# Redesigning a minibinder for an ERCC4 domain-containing protein

The target is an ERCC4 domain-containing protein from Desulfovibrionaceae.

Target sequence: MNVLTDTREQRPLDFTRWPEIAVTTATLRAGDYSLAGFEDRFAIERKSLPDLVASVTTHRERFERELQTLRGYDHAAIVVEGDMEQVLRHEYRSQASPDSVLQSLAAFHVRYRVPTLWAGSPQGAAYMVRALCRHYLADQGRRLRAVTAHLASVSGTKAPAMTRPTSSAPSTAQKRI

Starting binder: NALKRKKEDDVKVFQGLLLQVEKPKGFTKQEYKDFGYDPDNTADTSKEVIKKLKQMIAEIEAQ

Structure prediction before any mutation:
Amino acid sequence: MNVLTDTREQRPLDFTRWPEIAVTTATLRAGDYSLAGFEDRFAIERKSLPDLVASVTTHRERFERELQTLRGYDHAAIVVEGDMEQVLRHEYRSQASPDSVLQSLAAFHVRYRVPTLWAGSPQGAAYMVRALCRHYLADQGRRLRAVTAHLASVSGTKAPAMTRPTSSAPSTAQKRI
Amino acid sequence: NALKRKKEDDVKVFQGLLLQVEKPKGFTKQEYKDFGYDPDNTADTSKEVIKKLKQMIAEIEAQ
């Protein structure tokens, strides 16, 4: 899986525990992480807890412009290096109330369809970014599986079986497994 | 129409999958399992997937 890290990410997440992940640096239009070939369809915004609070307060206008861009994507999420309980306990420097911060995130979820995911730590964020990438790629890969000829998942037929039903009658190939 | 938009969206998805599979080792066993293939029968599958992806992209773009 080829994960894209944005060129502006000064301290990229560490994916070395997952040997299947290759990391490539690229300039992303929005977000901090994506997948190669899906840069304009899939994005993940990484936030520390202080950066999240700044994004709903002092940097709100800029962040809402980014969220408006992400609304046009097939899938996007905010992954936070913290938890909701830290916000409820006001464990950040800003004077913004916990209620104001959480209401802003709920509004962004409803308005821009970009949910907030609480990852707790940088290690949790790496786990969540990898998990989102894995399942987004899987959903795209199922589309490939869906257009291939009958593949017996139990018997394990090779890719040659995927090409057989491509005859002049493949209009019936919409059936899938 | 909706069919034309689906075909255009499929091309973008297949192009993205092509970029992902053309890495030195292709898709992993776990990636094929996640796609719904048999993980124990994925040897050489990435070469055949690349060929099929290129064929499907070409067929849609020719329409």

Every structure here is a computed model, so each effect on binding is a prediction and not a measurement.

1. Does the binder gain or lose affinity with Phe14Leu + Gly16Ser? It is predicted to lose a great deal. In the starting binder's first helix, Phe14 rests on the target's Val147, and Gly16 just grazes the target's Ala36–Phe38 loop. The variant has no reliable docked position. Leucine may fill too little space, or serine may crowd the loop, but the paired swaps cannot be judged separately.

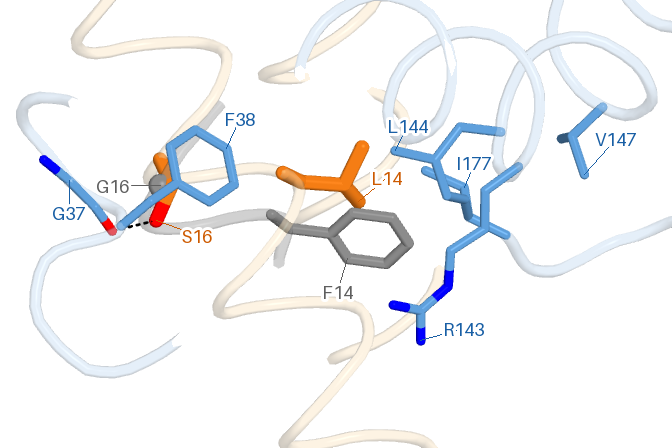
Gly16Ser and Phe14Leu near the target's Gly37, Phe38 and Val147, with old side chains gray, new ones orange and target residues blue. Here and below, any dashes link polar atoms that lie close in one sampled model; the text goes by what most predictions agree on, which may be fewer bonds.

2. What is the predicted effect of Leu19Phe + Lys52Glu + Met56Tyr? Decline. Phe19, in the first helix, adds the target's Ala36 to an existing contact with Gly37. In the third helix, Glu52 hydrogen-bonds to the target's Ala161 backbone, while Tyr56 leaves Val147 for Thr148, Leu151 and the stretch beyond. The binder shifts, and its Gln20 loses the target's Leu137. Extra contacts, it seems, need not mean a better fit.

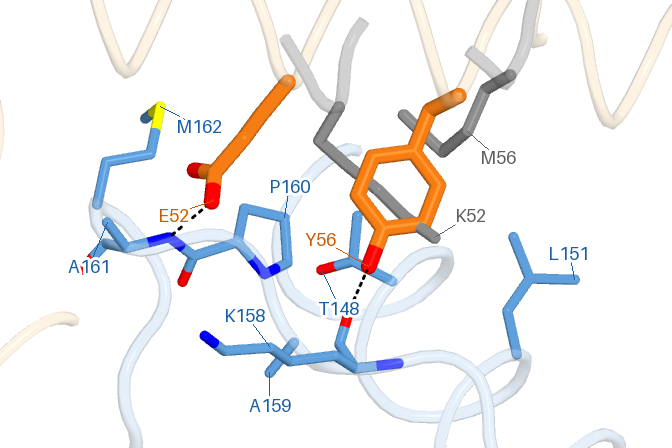
Met56Tyr and Lys52Glu with the target's Thr148, Leu151 and Lys158–Met162.

3. If we introduce Lys6Ala + Val13Glu + Leu17Trp, should we expect improvement? No, expect a steep decline. All three sit in the first helix. Ala6 removes a positive charge near the target's Arg143, and Trp17 reaches more of the target than leucine does. But Glu13 trades valine's packing on the target's Gln140 and Arg143 for a salt bridge to Arg41, and the binder's Asp9 loses its bridges to both arginines. The shifted helix probably gives up more than it gains.

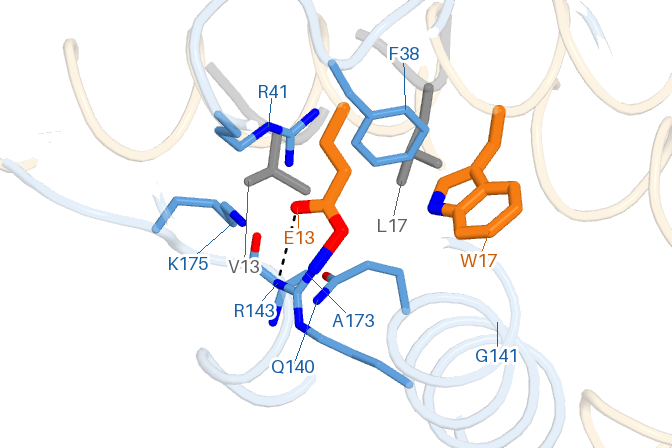
Leu17Trp and Val13Glu with the target's Phe38, Arg41, Gln140, Gly141 and Arg143.

4. Does Lys12Glu + Lys52Glu make this a better binder? No, it is predicted to be about the same. Both lysines make only glancing contact. Glu12, in the first helix, forms a salt bridge with the target's Arg41, and Glu52 settles on Thr148. Meanwhile the binder moves, and its Met56 comes off the target's Val147. Gains and losses may cancel, and the parent sequence stays.

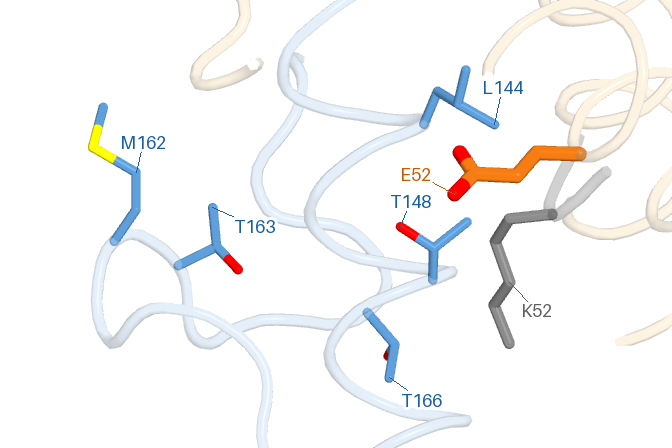
Lys52Glu with the target's Leu144, Thr148 and Met162.

5. Does Val13Ile + Leu19Lys + Glu31Lys give the target a stronger partner than the parent sequence? No, a much weaker one is predicted, with no dependable binding position. In the parent, Val13 lies against the target's Gln140 and Arg143, Leu19 touches Gly37, and Glu31, in the second helix, hydrogen-bonds to the Met1 backbone. Lysine cannot accept that bond as glutamate can, which makes the charge reversal a plausible but unproven cause.

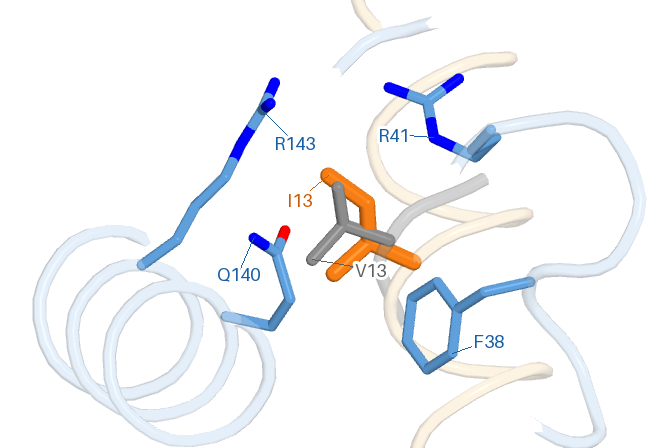
Val13Ile with the target's Phe38, Arg41, Gln140 and Arg143.

6. Would one expect Leu19Lys + Thr45Val to bind less well than the parent sequence? No, better binding is expected, and this becomes the new parent. Lys19 covers the target's Ala36 as well as Gly37, perhaps laying its carbon chain on the loop with its charge in water. Position 45, in the third helix, has no stable contact before or after, so the contacts explain little of the gain. Evidently Lys19 can be tolerated, which points to the other swaps in round 5.

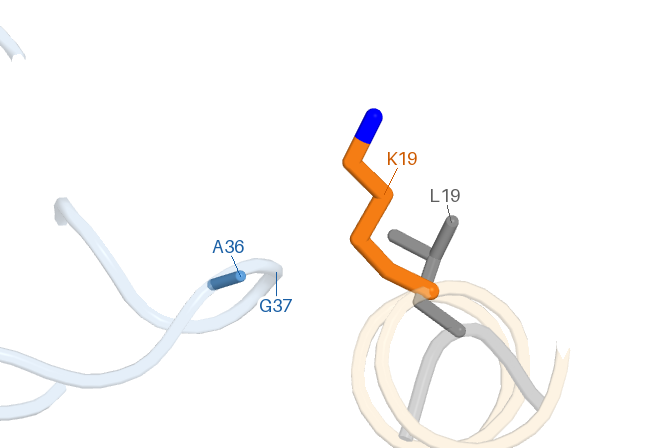
Leu19Lys beside the target's Ala36 and Gly37.

7. Is affinity gained or lost with Leu17Ser + Gln20Asn? The prediction is a heavy loss, with no convincing complex. In the parent's first helix, Leu17 packs against the target's Phe38, Gln140 and Gly141, and Gln20 hydrogen-bonds to the backbone of Asn2 and Ala36. Serine removes most of a hydrophobic side chain and asparagine shortens the amide's reach, so either could loosen the helix.

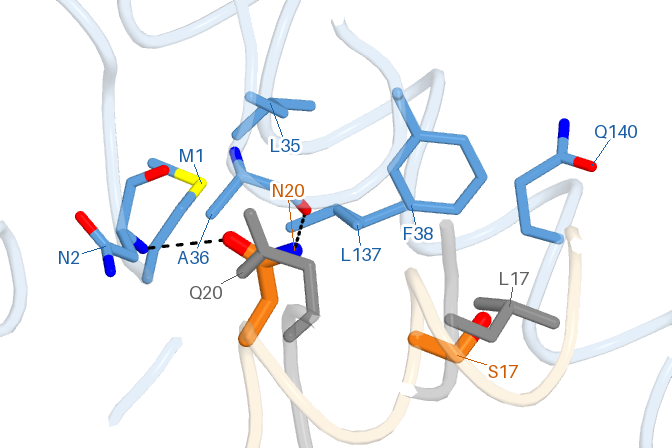
Gln20Asn and Leu17Ser with the target's Asn2, Ala36, Phe38 and Gln140.

8. Which word describes the modeled effect of Lys19Arg + Tyr37Gln + Val49Tyr? Decline. Arg19 adds a salt bridge to the target's Glu39, and Tyr49, in the third helix, keeps valine's contact with Leu144. The clearest loss is in the binder loop after the second helix. There Tyr37 leans on the target's Arg145 and hydrogen-bonds to Thr148, whereas Gln37 hardly reaches the surface. Losing the ring may outweigh the new charge pair.

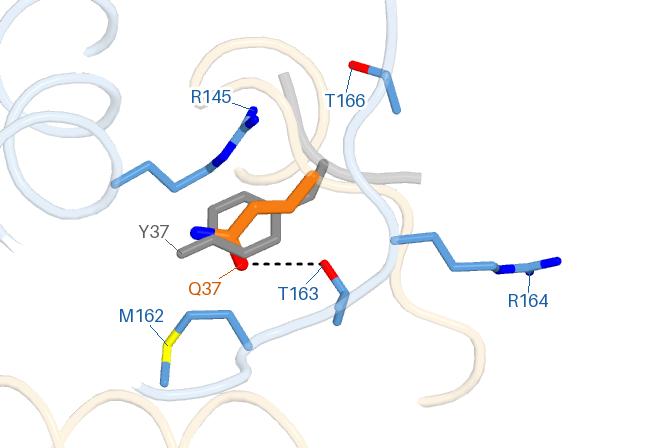
Tyr37Gln near the target's Arg145 and Met162–Arg164, with the old binder laid onto the new pose.

9. Should we expect Asp10Tyr + Asp34Trp to improve the binder? No, expect a decline. Asp10, in the first helix, forms a salt bridge with the target's Arg143, and Asp34, in the second, forms one with Arg134. The aromatic replacements pack against those same arginines but cannot balance their charge. The binder also shifts, pulling its Glu31 off the target's Met1. This arginine-rich helix appears to prefer acidic partners.

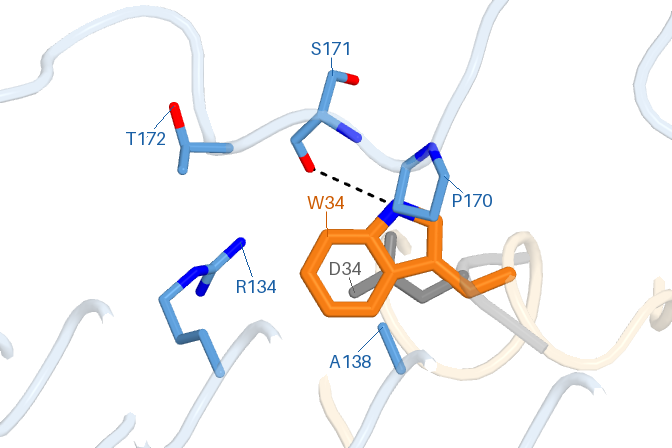
Asp34Trp with the target's Arg134 and Ala138.

10. Does Gly16Ile + Leu17Lys + Glu31Phe make a better binder? No, a far worse one by prediction, and the model cannot place it with confidence. Isoleucine adds bulk where glycine skims the target's Ala36–Phe38 loop. Lysine brings a charge to leucine's spot beside the target's Phe38, and phenylalanine cannot make glutamate's hydrogen bond to Met1. Any of these could be responsible.

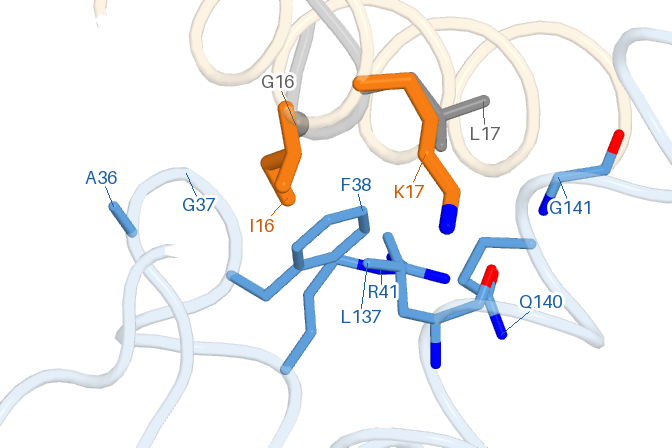
Leu17Lys and Gly16Ile near the target's Ala36–Phe38 and Gln140, with the variant laid onto the earlier design's pose.

11. Does the target get a stronger partner from Gln20Val + Glu31Gly? No, the predicted partner is much weaker and finds no clear place to dock. In the parent, these two side chains hydrogen-bond to the target's backbone at Met1, Asn2 and Ala36. Neither valine nor glycine has a side chain that can do so, and glycine may also destabilize the second helix.

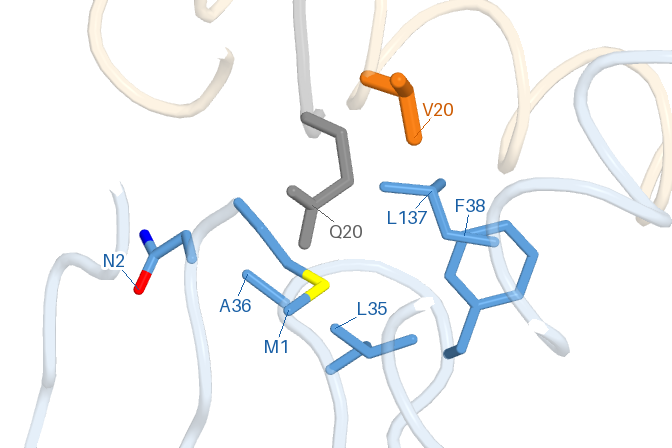
Gln20Val near the target's Met1, Asn2 and Ala36, with the variant laid onto the earlier design's pose.

12. Would one expect weaker binding from Lys12Glu + Val13Ile? Yes, weaker binding is expected. Glu12 again pairs with the target's Arg41, and Ile13 adds Phe38 and Arg41 to valine's contacts. However, the binder's Asp9 loses its salt bridge to the target's Arg143. Since Lys12Glu is part of a neutral pair in round 4, crowding by isoleucine is the likelier cause, though neither swap is tested alone.

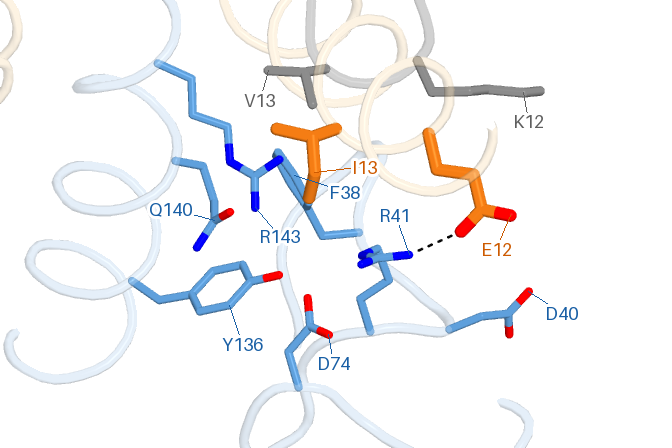
Val13Ile and Lys12Glu with the target's Phe38, Arg41, Gln140 and Arg143.

13. Does Tyr37Phe + Asp38Asn gain or lose affinity? It is predicted to gain, and both loop swaps carry forward. Without the hydroxyl, position 37 gives up its hydrogen bond to the target's Thr148, but it keeps Arg145 and adds Leu144. The binder's Leu17 now reaches that leucine too. Position 38 has no lasting contact in either form, so improved hydrophobic packing is a reasonable reading.

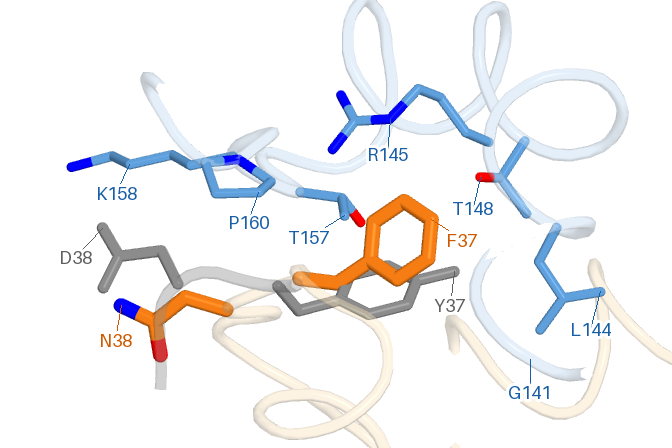
Tyr37Phe and Asp38Asn with the target's Leu144, Arg145 and Thr148.

14. What verdict sums up the prediction for Lys23Met + Phe37Leu + Ser46Leu? Improvement, making this the new parent sequence. Met23, in the loop after the first helix, packs on the target's Asn2, where lysine only brushes Met1. Leu37 moves to the target's Gly141 as the binder shifts, and Leu46, in the third helix, covers Leu144, which serine does not reach. The two leucines may share this patch better than one ring can, although Met23 could also contribute.

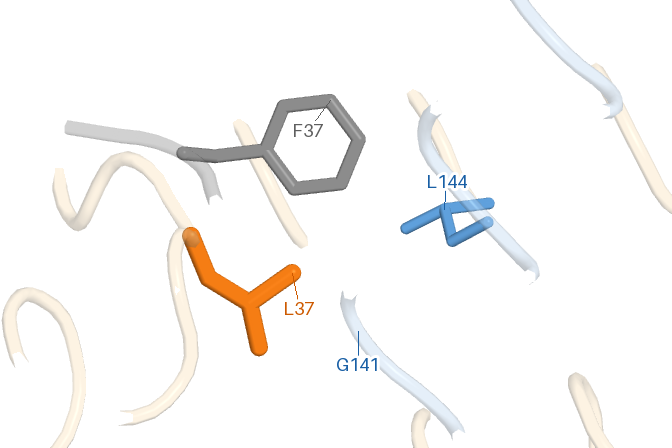
Phe37Leu by the target's Gly141 and Leu144, with the old binder laid onto the new pose.

15. If we introduce Asn38Asp + Ala43Val, should binding improve? No, expect no meaningful change, so the parent stands. Neither the loop position nor the third-helix position holds a contact with the target, before or after. That restoring Asp38 appears harmless hints that Phe37 matters more in round 13.

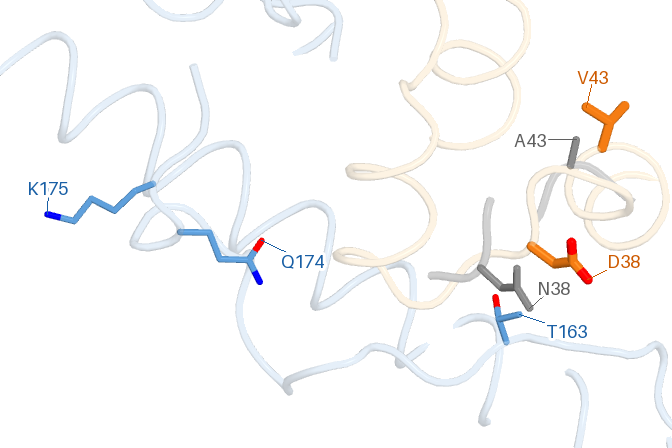
Asn38Asp and Ala43Val with the target's Thr163, Gln174 and Lys175.

16. Is the binder better for Phe14Leu + Leu17Pro? No, it is predicted to be far worse, with no trustworthy docking arrangement. The parent's Phe14 now spans the target's Arg143, Leu144 and Val147, while Leu17 meets Phe38 and Gln140. Leucine shrinks the first contact, and proline, lacking a backbone NH, probably disrupts the helix that carries both.

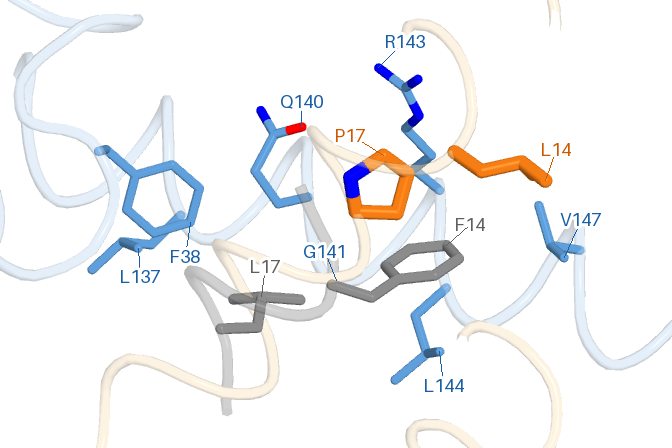
Leu17Pro and Phe14Leu near the target's Phe38, Gln140, Leu144 and Val147, with the variant laid onto the earlier design's pose.

17. Does Gln20Asn + Leu37Asn + Leu46Trp offer the target a stronger partner? No, a much weaker one in the model. Asn20 still hydrogen-bonds to the backbone of the target's Asn2 and Ala36, but the binder docks differently. Asn37 loses hold of the target, and Trp46 leaves Leu144 for Gly141. With those hydrogen bonds intact, the loss of the two leucines looks the likelier problem.

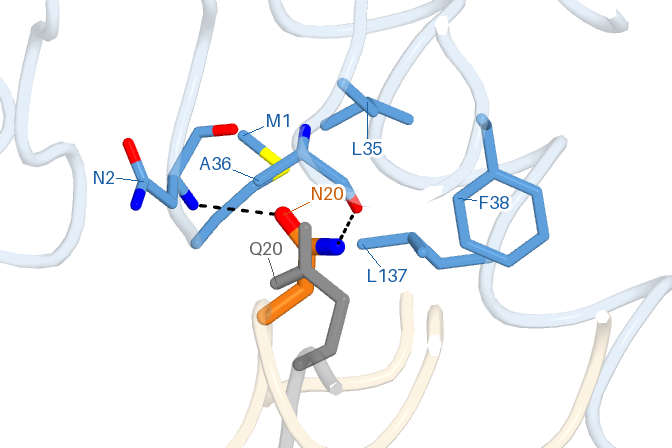
Gln20Asn with the target's Met1, Asn2, Ala36 and Leu137.

18. Would one expect Leu37Ser + Asn38Tyr to bind less well than the parent sequence? Yes, much weaker binding is expected. Ser37 abandons the target's Gly141, and Tyr38 reaches out to Met162 and Thr163. The binder slides, taking its Phe27 and Glu31 away from the target's Met1. As with glutamine and asparagine, a polar residue at 37 accompanies a decline, suggesting this position needs hydrophobic bulk.

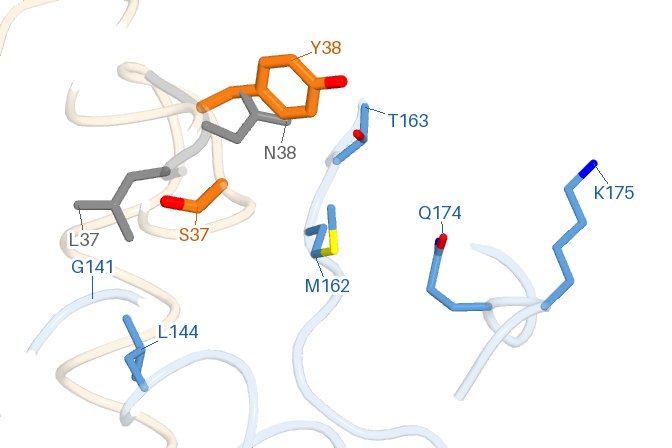
Asn38Tyr and Leu37Ser with the target's Gly141, Leu144, Met162 and Thr163.

19. Does Gly16Pro + Gln20Phe + Lys52Phe gain or lose affinity? A large loss is predicted, and no reliable complex emerges. Proline likely distorts the first helix beside the target's Ala36–Phe38 loop, and Phe20 cannot make glutamine's hydrogen bonds to the target's backbone. Phenylalanine might suit the target's Leu151, which Lys52 touches, but this combination cannot tell us.

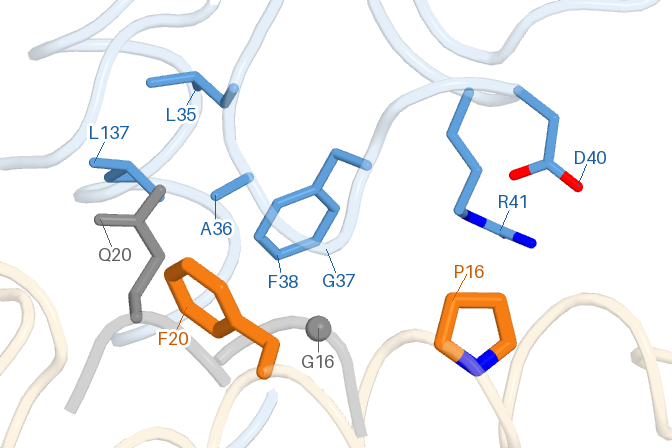
Gln20Phe and Gly16Pro near the target's Leu35–Phe38, with the variant laid onto the earlier design's pose.

The best design comes from round 14 and carries Leu19Lys + Lys23Met + Tyr37Leu + Asp38Asn + Thr45Val + Ser46Leu. It is predicted to bind far better than the starting binder, with a confidently modeled interface.

Final binder: NALKRKKEDDVKVFQGLLKQVEMPKGFTKQEYKDFGLNPDNTADVLKEVIKKLKQMIAEIEAQ

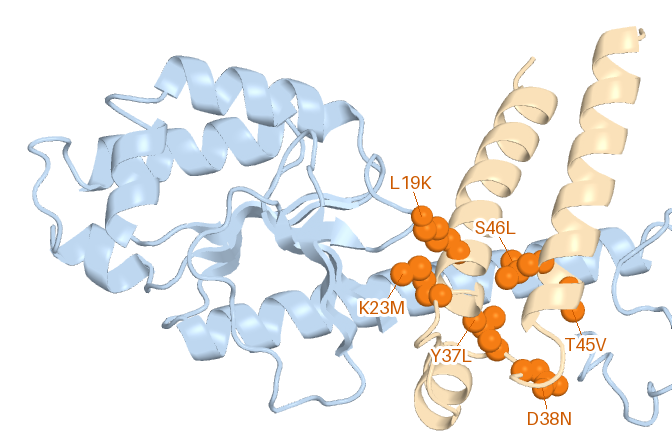
The final complex, with the target pale blue, the binder pale orange and side chains that differ from the start as orange spheres.

So what does this target want? The predictions favor hydrophobic cover along its Arg134–Leu151 helix. The binder's Phe14, Val45, Leu46 and Val49 gather around the target's Leu144, while Leu37 sits on Gly141 and Phe35 on Leu137 and Ala138. In the binder's first helix, the models favor a compact valine at 13, a leucine at 17 against the target's Phe38, and glycine at 16, where the target's loop passes close.

Around that packing, they favor acids at binder positions 9, 10 and 34, facing the target's Arg41, Arg143 and Arg134. They also favor Gln20 and Glu31, which hydrogen-bond to the target's backbone at Met1, Asn2 and Ala36. Lys19 and Met23 suit the neighboring edge, and positions 38 and 43 appear to tolerate modest changes.

The predictions argue against fully polar side chains at 17 or 37, prolines in the first helix, a smaller residue at 14, and trading salt bridges or backbone hydrogen bonds for aromatic bulk. Every round changes several residues at once, so these preferences are inferred from combinations and remain to be tested singly.